Redesigning a nanobody against a Saccharopolyspora response regulator

The target is a response regulator transcription factor from Saccharopolyspora: MSTRVFLVDVPRLMREIIETAVARRPDVFIVGEAHDTNRVIDEIRRARADIVVLDVGPPGRPDALVPLLEQLPAMPLLLISQDGRAVFRCQPLGELSLPTLLRSLEQP

The starting nanobody, numbered sequentially along its chain, is: QVQLVESGGGLVQAGGSLRLSCAASGFTLSGLIMAWYRQAPGKEREWVAAIDGIVGSKKYADSVKGRFTISRDNAKNTVYLQMNSLKPEDTAVYYCYVFTPDGYWGQGTQVTVSA

A model of the two together, with the target as the first chain:
């Protein structure tokens, strides 16, 4: 299997860490990056990304999270916390339904 | 049926160059990650280079960086490995590989670099 990673608004130091971590992996590619939201969805689609890594910036700053959730609802996300100390995986669960919601609440 | 066929191997003196080709049939390389591996006698098969099929991003093992270049020609459904400044340590059978759920290897092509 292979993984195509797109980076959105990822700070330079974190990008370098990610690049180093995957440098010797033939099956994981960073296929693009963006630092604004204007064309990010199109770039992610063109690069055929499997997962997006997003830095959650300071509060009150425009970010790509909402457009990603709205326009790429099946795209897994890795969110890096503002202080760079935590990472969260947002895995799409499909369309909202009571069964899907209950299943998710039963598995905290 | 899926097939990968390597060609372009041979005997070359140290410092020389060779260009390997990996032609795919039975499927389209476009959009897929392709890689070159090599296996020297008595050693495990090791990764050499990889190329992304969409944006064309490339990666290399440390031992070949700056000397080898991977490329692709989607119209010919072929991936290449340009090997420059060859060293005796590069002597190996070179295999191409496609990253699909089933994964496929070519038959390999011998590269021998004499001192």
């Amino acid at each position: 299997m292979s993984t195509r990673v797109f980076l959105v608004d990822v700070p330079r130091l974190m990008r370098e860490i990610i690049e180093t971590a995957v440098a010797r992996r033939p099956d994981v590619f960073i296929v693009g990056e963006a630092h604004d939201t204007n064309r990010v969805i199109d770039e992610i689609r063109r690069a055929r990304a499997d997962i997006v890594v997003l830095d959650v910036g300071p509060p009150g700053r425009p970010d790509a999270l909402v457009p990603l959730l709205e326009q790429l609802p099946a795209m897994p996300l890795l969110l890096i916390s503002q202080d760079g100390r935590a990472v969260f995986r947002c895995q799409p669960l499909g369309e909202l339904s009571l069964p899907t919601l209950l299943r998710s609440l039963e598995q905290p | 049926q899926v097939q990968l066929v390597e060609s372009g191997g041979g005997l070359v003196q140290a410092g020389g160059s060779l260009r390997l080709s990996c032609a795919a049939s039975g499927f389209t390389l476009s959009g897929l990650i392709m890689a070159w591996y090599r296996q020297a006698p008595g050693k495990e098969r090791e990764w050499v280079a990889a190329i992304d099929g969409i944006v064309g991003s490339k990666k290399y093992a440390d031992s070949v960086k700056g000397r080898f270049t991977i490329s692709r020609d989607n119209a010919k459904n072929t991936v290449y490995l340009q090997m420059n400044s060859l060293k005796p340590e590069d002597t190996a059978v070179y295999y191409c590989y496609v990253f699909t759920p089933d994964g496929y290897w070519g038959q390999g092509t011998q590269v021998t670099v004499s001192a």

Every structure and binding effect described here is computed rather than measured.

Round 1 combines I33F, I54L and V55N. Engineered into the starting nanobody, these replacements tighten predicted binding. In CDR1, I33 rests against the target's S2 and F29, while the larger F33 also reaches T3, R4, D27 and V28. In CDR2, L54 keeps the target's R4 and R48 but loses A47, and N55 only grazes the surface. The ring's wider coverage plausibly drives the gain, though it is not tested alone. All three replacements enter the baseline, the best design so far.

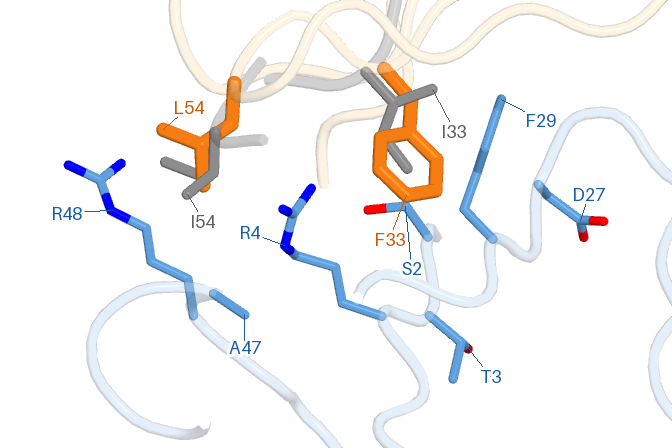
I33F and I54L, with old side chains in gray, new ones in orange, and target residues including R4, F29 and R48 in blue. Dashes in these pictures mark polar contacts in a single prediction; the discussion ignores those that don't recur across predictions.

Round 2 pairs S30T with F33D, and the predicted change in binding is negligible. Binder position 30 has no lasting contact either way. D33 covers less surface than the ring, but hydrogen-bonds to the target's S2 and forms a salt bridge with R4, so polar bonds may repay the lost packing. The baseline stays.

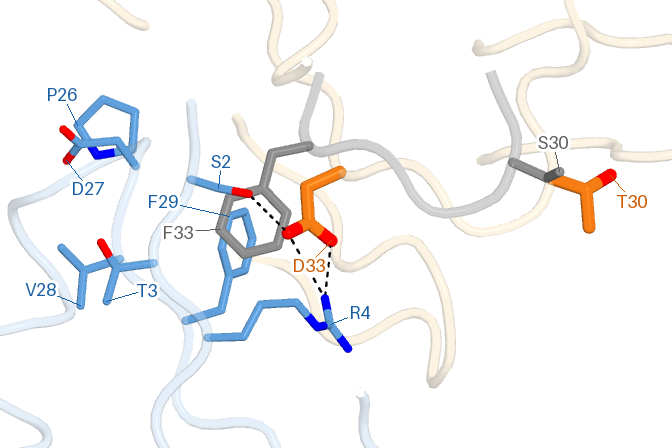
F33D and S30T, with target residues including S2, R4 and F29.

If K58R and F99I are introduced in round 3, the predicted verdict is severe impairment. The binder's K58 only brushes the target's F29, whereas F99, in CDR3, lies against the target's P26 and D27. A branched isoleucine may fit there less well than a flat ring, but the variant cannot be placed reliably, so its contacts are unknown.

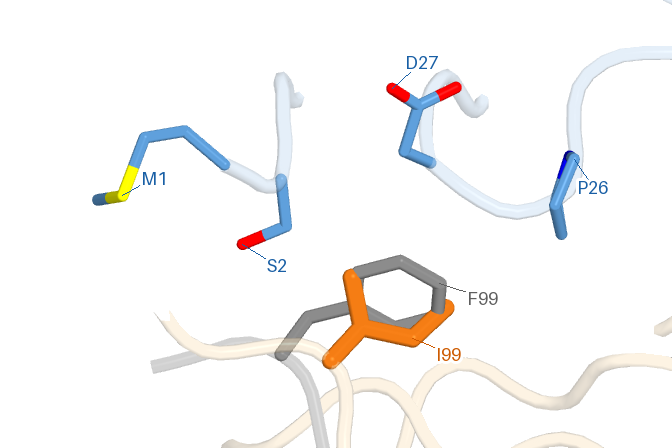
F99I beside the target's M1, S2, P26 and D27.

Swapped into the baseline in round 4, L54M and F99Y greatly impair modelled binding. No dependable complex emerges. Tyrosine keeps the ring, but its hydroxyl may be hard to accommodate near the target's P26 and D27. Alternatively, flexible methionine may sit less well than leucine against R4 and R48.

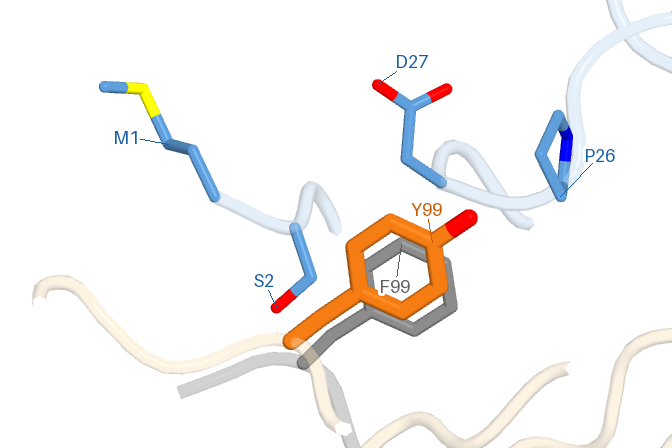
F99Y with target residues M1, S2, P26 and D27.

Round 5 sets F33Y and F99L against the baseline, and the prediction is far worse. Both original phenylalanines touch the target's D27; one now gains a hydroxyl and the other loses its ring. Without a trustworthy structure, the two effects cannot be separated.

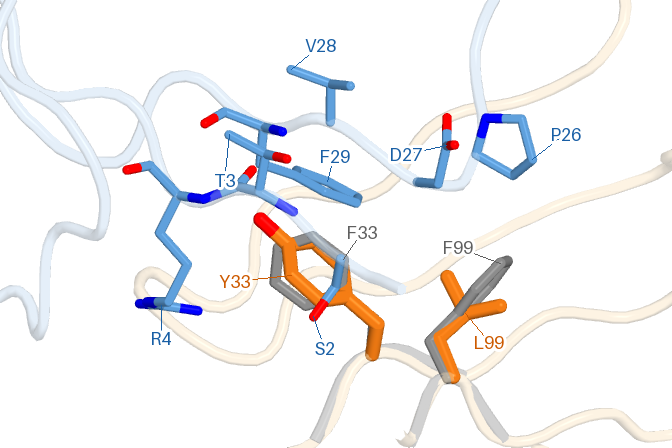
F33Y and F99L laid onto the baseline's pose, near the target's S2, P26, D27 and F29.

If you make A50W and I51M in round 6, predicted binding drops sharply. The binder's small A50 sits against the target's P26 and F29, while I51 hardly touches F29. Tryptophan probably overfills the space, although the model finds no convincing arrangement to confirm this.

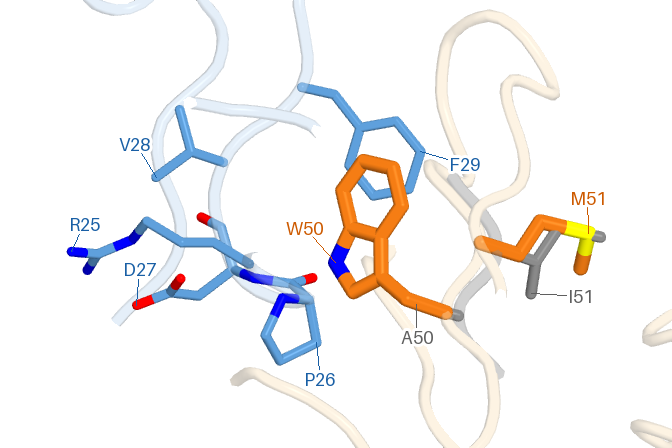
A50W and I51M overlaid on the baseline's pose, with target residues R25 to F29.

Built into the baseline in round 7, L54D and F99I greatly loosen predicted binding. Aspartate might seem a natural partner for the target's R4 and R48, but it removes the leucine's nonpolar contact with them, and the ring at binder position 99 is lost again. The variant's placement is too uncertain to show which matters more.

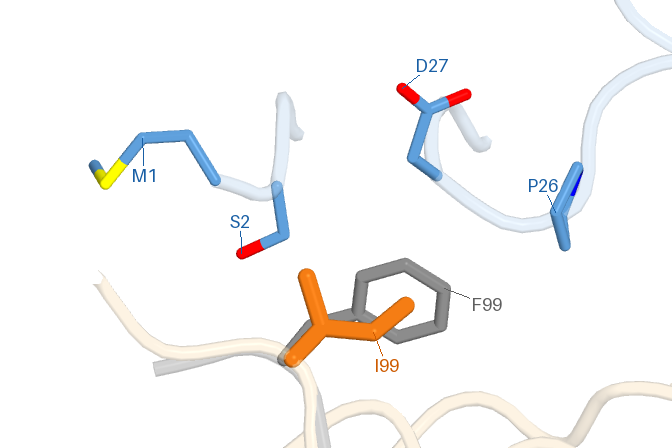
F99I superimposed on the baseline's pose, by the target's M1, S2, P26 and D27.

For D52L and T100L in round 8, the computed change in binding is a large decrease. The binder's D52 forms a salt bridge with the target's R4 and touches F29, whereas T100 only skims M1. No reliable complex is available, but leucine cannot make that bridge, so the lost charge is the likelier cause.

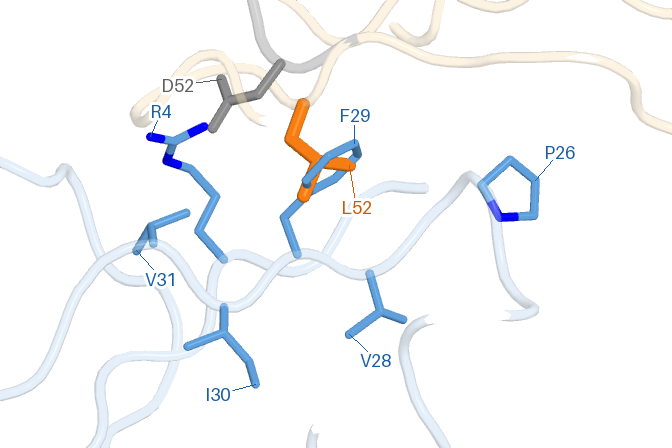
D52L laid onto the baseline's pose, with target residues including R4 and F29.

Should F33D, L54N and S57Q be introduced, as in round 9, the expected verdict is weaker binding. D33 again bonds with the target's S2 and R4. However, N54 only brushes the arginines that leucine leaned on, and Q57 makes just glancing contact with the target's F29 and I30. Since F33D was tolerated in round 2, the added loss of CDR2 packing may explain the decline.

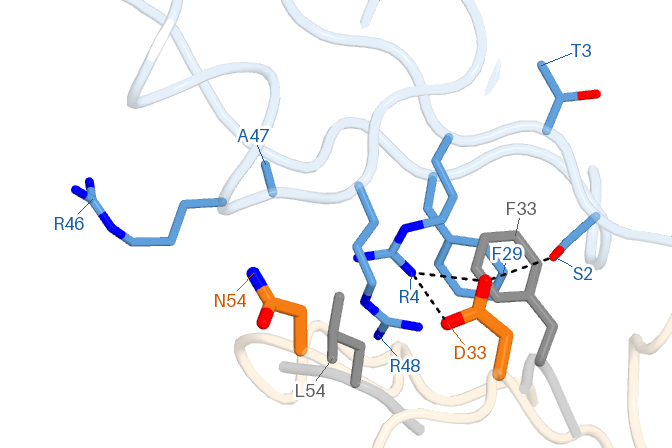
F33D and L54N, with target residues including S2, R4, F29 and R48.

Substituted into the baseline in round 10, S57K and F99P severely impair predicted binding. Lysine puts a long, charged chain where serine met the target's F29, and proline removes the aromatic ring while constraining the CDR3 backbone. Either could be disruptive, and the model settles on no clear binding mode.

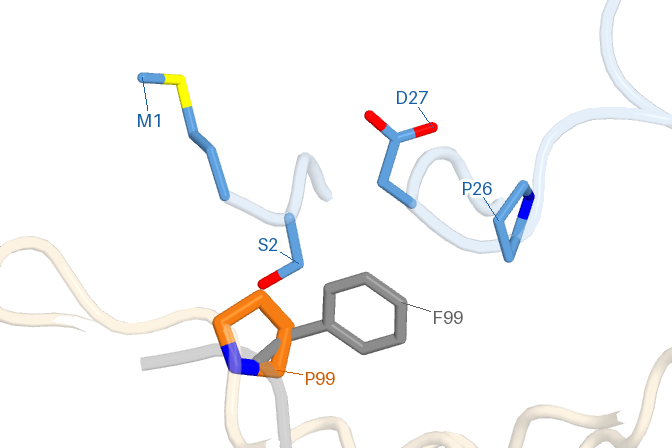
F99P near the target's M1, S2, P26 and D27.

Round 11 compares F33D plus L54F with the baseline, still the round 1 design, and predicted binding is far worse. D33 makes the same polar bonds as before, but F54 scarcely reaches the target's R4, A47 and R48, and the binder's S57 loses its contact with F29. This suggests that position 54 depends on shape as well as hydrophobicity.

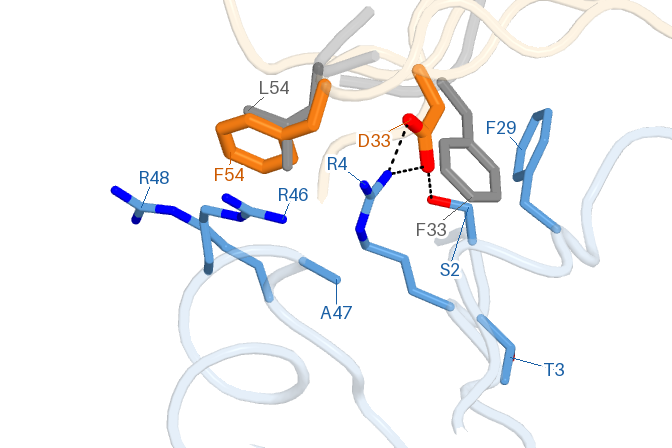
F33D and L54F, with target residues including R4, F29, A47 and R48.

If you make G53L and S57Q in round 12, predicted binding goes up. Q57 keeps serine's contact with the target's F29, and its longer amide side chain hydrogen-bonds to the backbone of I30. That bond was absent in round 9, so it seems to depend on the surrounding residues. L53, like the glycine, has no lasting contact, though it might stiffen the loop. Both replacements join the baseline.

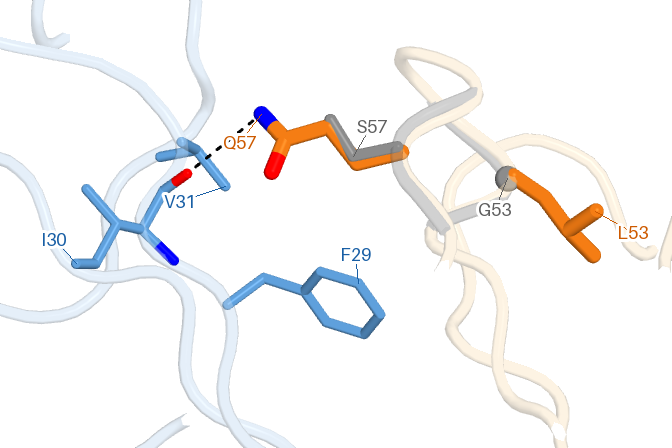
S57Q and G53L, with the target's F29, I30 and V31.

Engineered into this new baseline in round 13, L29E and G31N tighten modelled binding. N31 retains glycine's backbone hydrogen bond to the target's R4 and adds a side chain that lies against R4 and R48. This plausibly outweighs the lost contact between the binder's W47 and the target's R25. Binder position 29 has no steady contact before or after, so any contribution from E29 is unexplained. Both are carried forward.

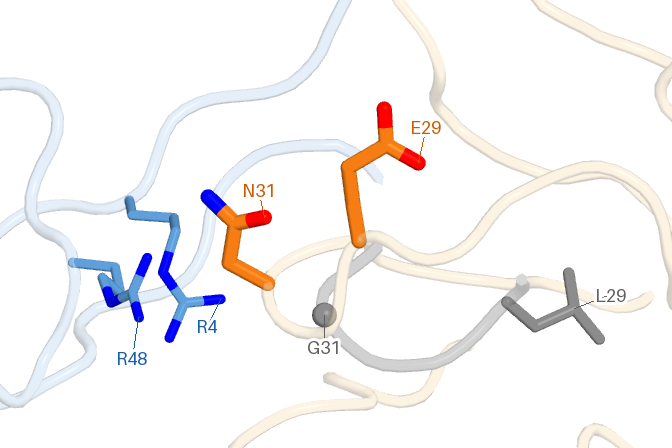
G31N and L29E, with the target's R4 and R48.

For K58R and T100S in round 14, the computed change in binding is about nil. Old and new side chains alike only graze the target, position 58 at F29 and position 100 at M1. This tolerance points to F99I as the trouble in round 3, although the baseline has since changed. Neither replacement is kept.

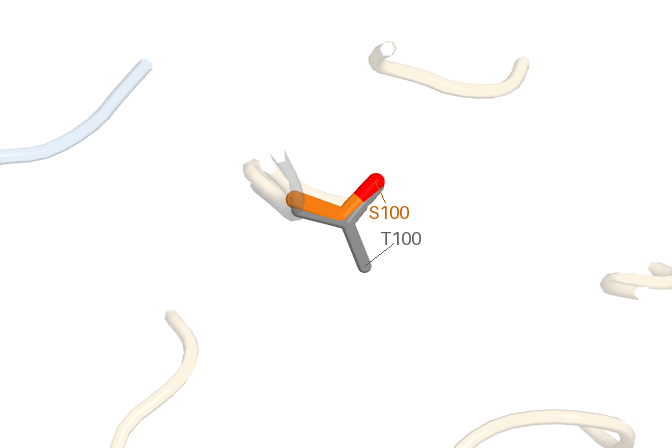
T100S, with no target residue close enough to draw.

If I51V, L54Y and N55S are introduced in round 15, the predicted verdict is a large impairment. Y54 hydrogen-bonds to the backbone of the target's R46, and the binder's S30 and N31 gain bonds to R48. Meanwhile N31 loses its packing against R48, D52 against F29, and F99 against S2. S55 leaves the target, and V51 remains marginal. Bulky tyrosine may shift the interface, but the contacts do not readily explain so large a fall.

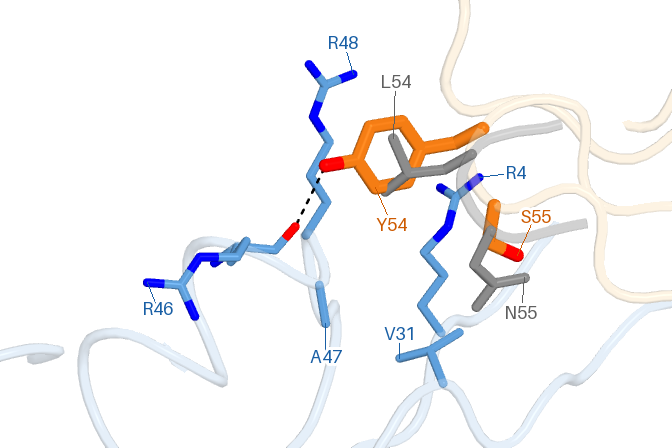
L54Y and N55S, with the target's R4, V31, R46, A47 and R48.

Swapped into the baseline in round 16, F33P and F99I greatly impair expected binding. Together they remove the rings covering the target's S2 to R4 and P26 to F29, which probably explains why no credible complex is found.

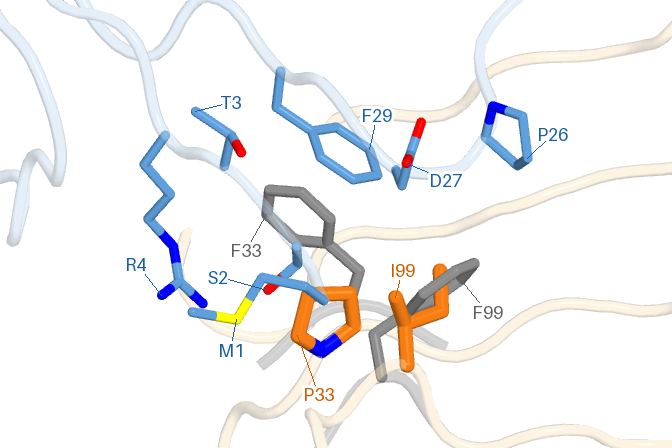
F33P and F99I, with target residues including S2, R4, P26 and F29.

The best design overall comes from round 13 and carries L29E, G31N, I33F, G53L, I54L, V55N and S57Q. It is predicted to bind far better than the start, in a confidently modelled complex: QVQLVESGGGLVQAGGSLRLSCAASGFTESNLFMAWYRQAPGKEREWVAAIDLLNGQKKYADSVKGRFTISRDNAKNTVYLQMNSLKPEDTAVYYCYVFTPDGYWGQGTQVTVSA

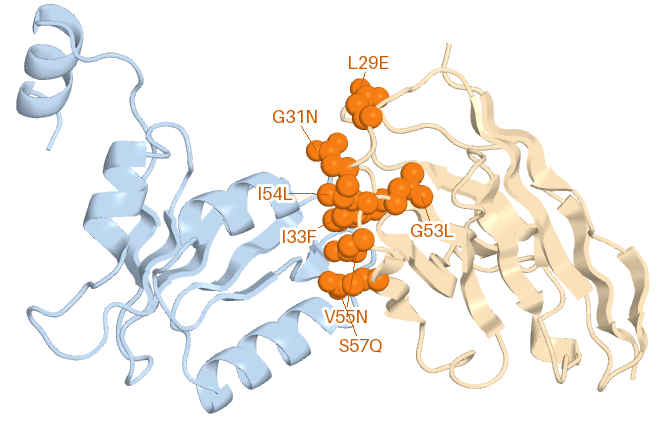
The whole final complex, with the target in pale blue, the binder in pale orange, and side chains that differ from the start as orange spheres.

Against this target, the predictions favor phenylalanine at binder positions 33 and 99, covering the target's N-terminal residues and the stretch from P26 to F29. Aspartate at 33 holds level in only one combination, and every variant lacking F99 fares far worse, though each carries another replacement. Around the target's R4 and R48, they favor an acidic D52 for the salt bridge to R4, leucine at 54 and asparagine at 31. Beside F29, they favor a small residue at 50 and a glutamine at 57 that reaches the backbone of I30. The binder's W47 and K59, never varied, supply further hydrogen bonds to the target's backbone.

The predictions disfavor designs that replace F99, crowd position 50, remove the charge at 52, or exchange L54 for a polar or aromatic side chain. Added hydrogen bonds accompany better predicted binding only where the existing packing is largely preserved.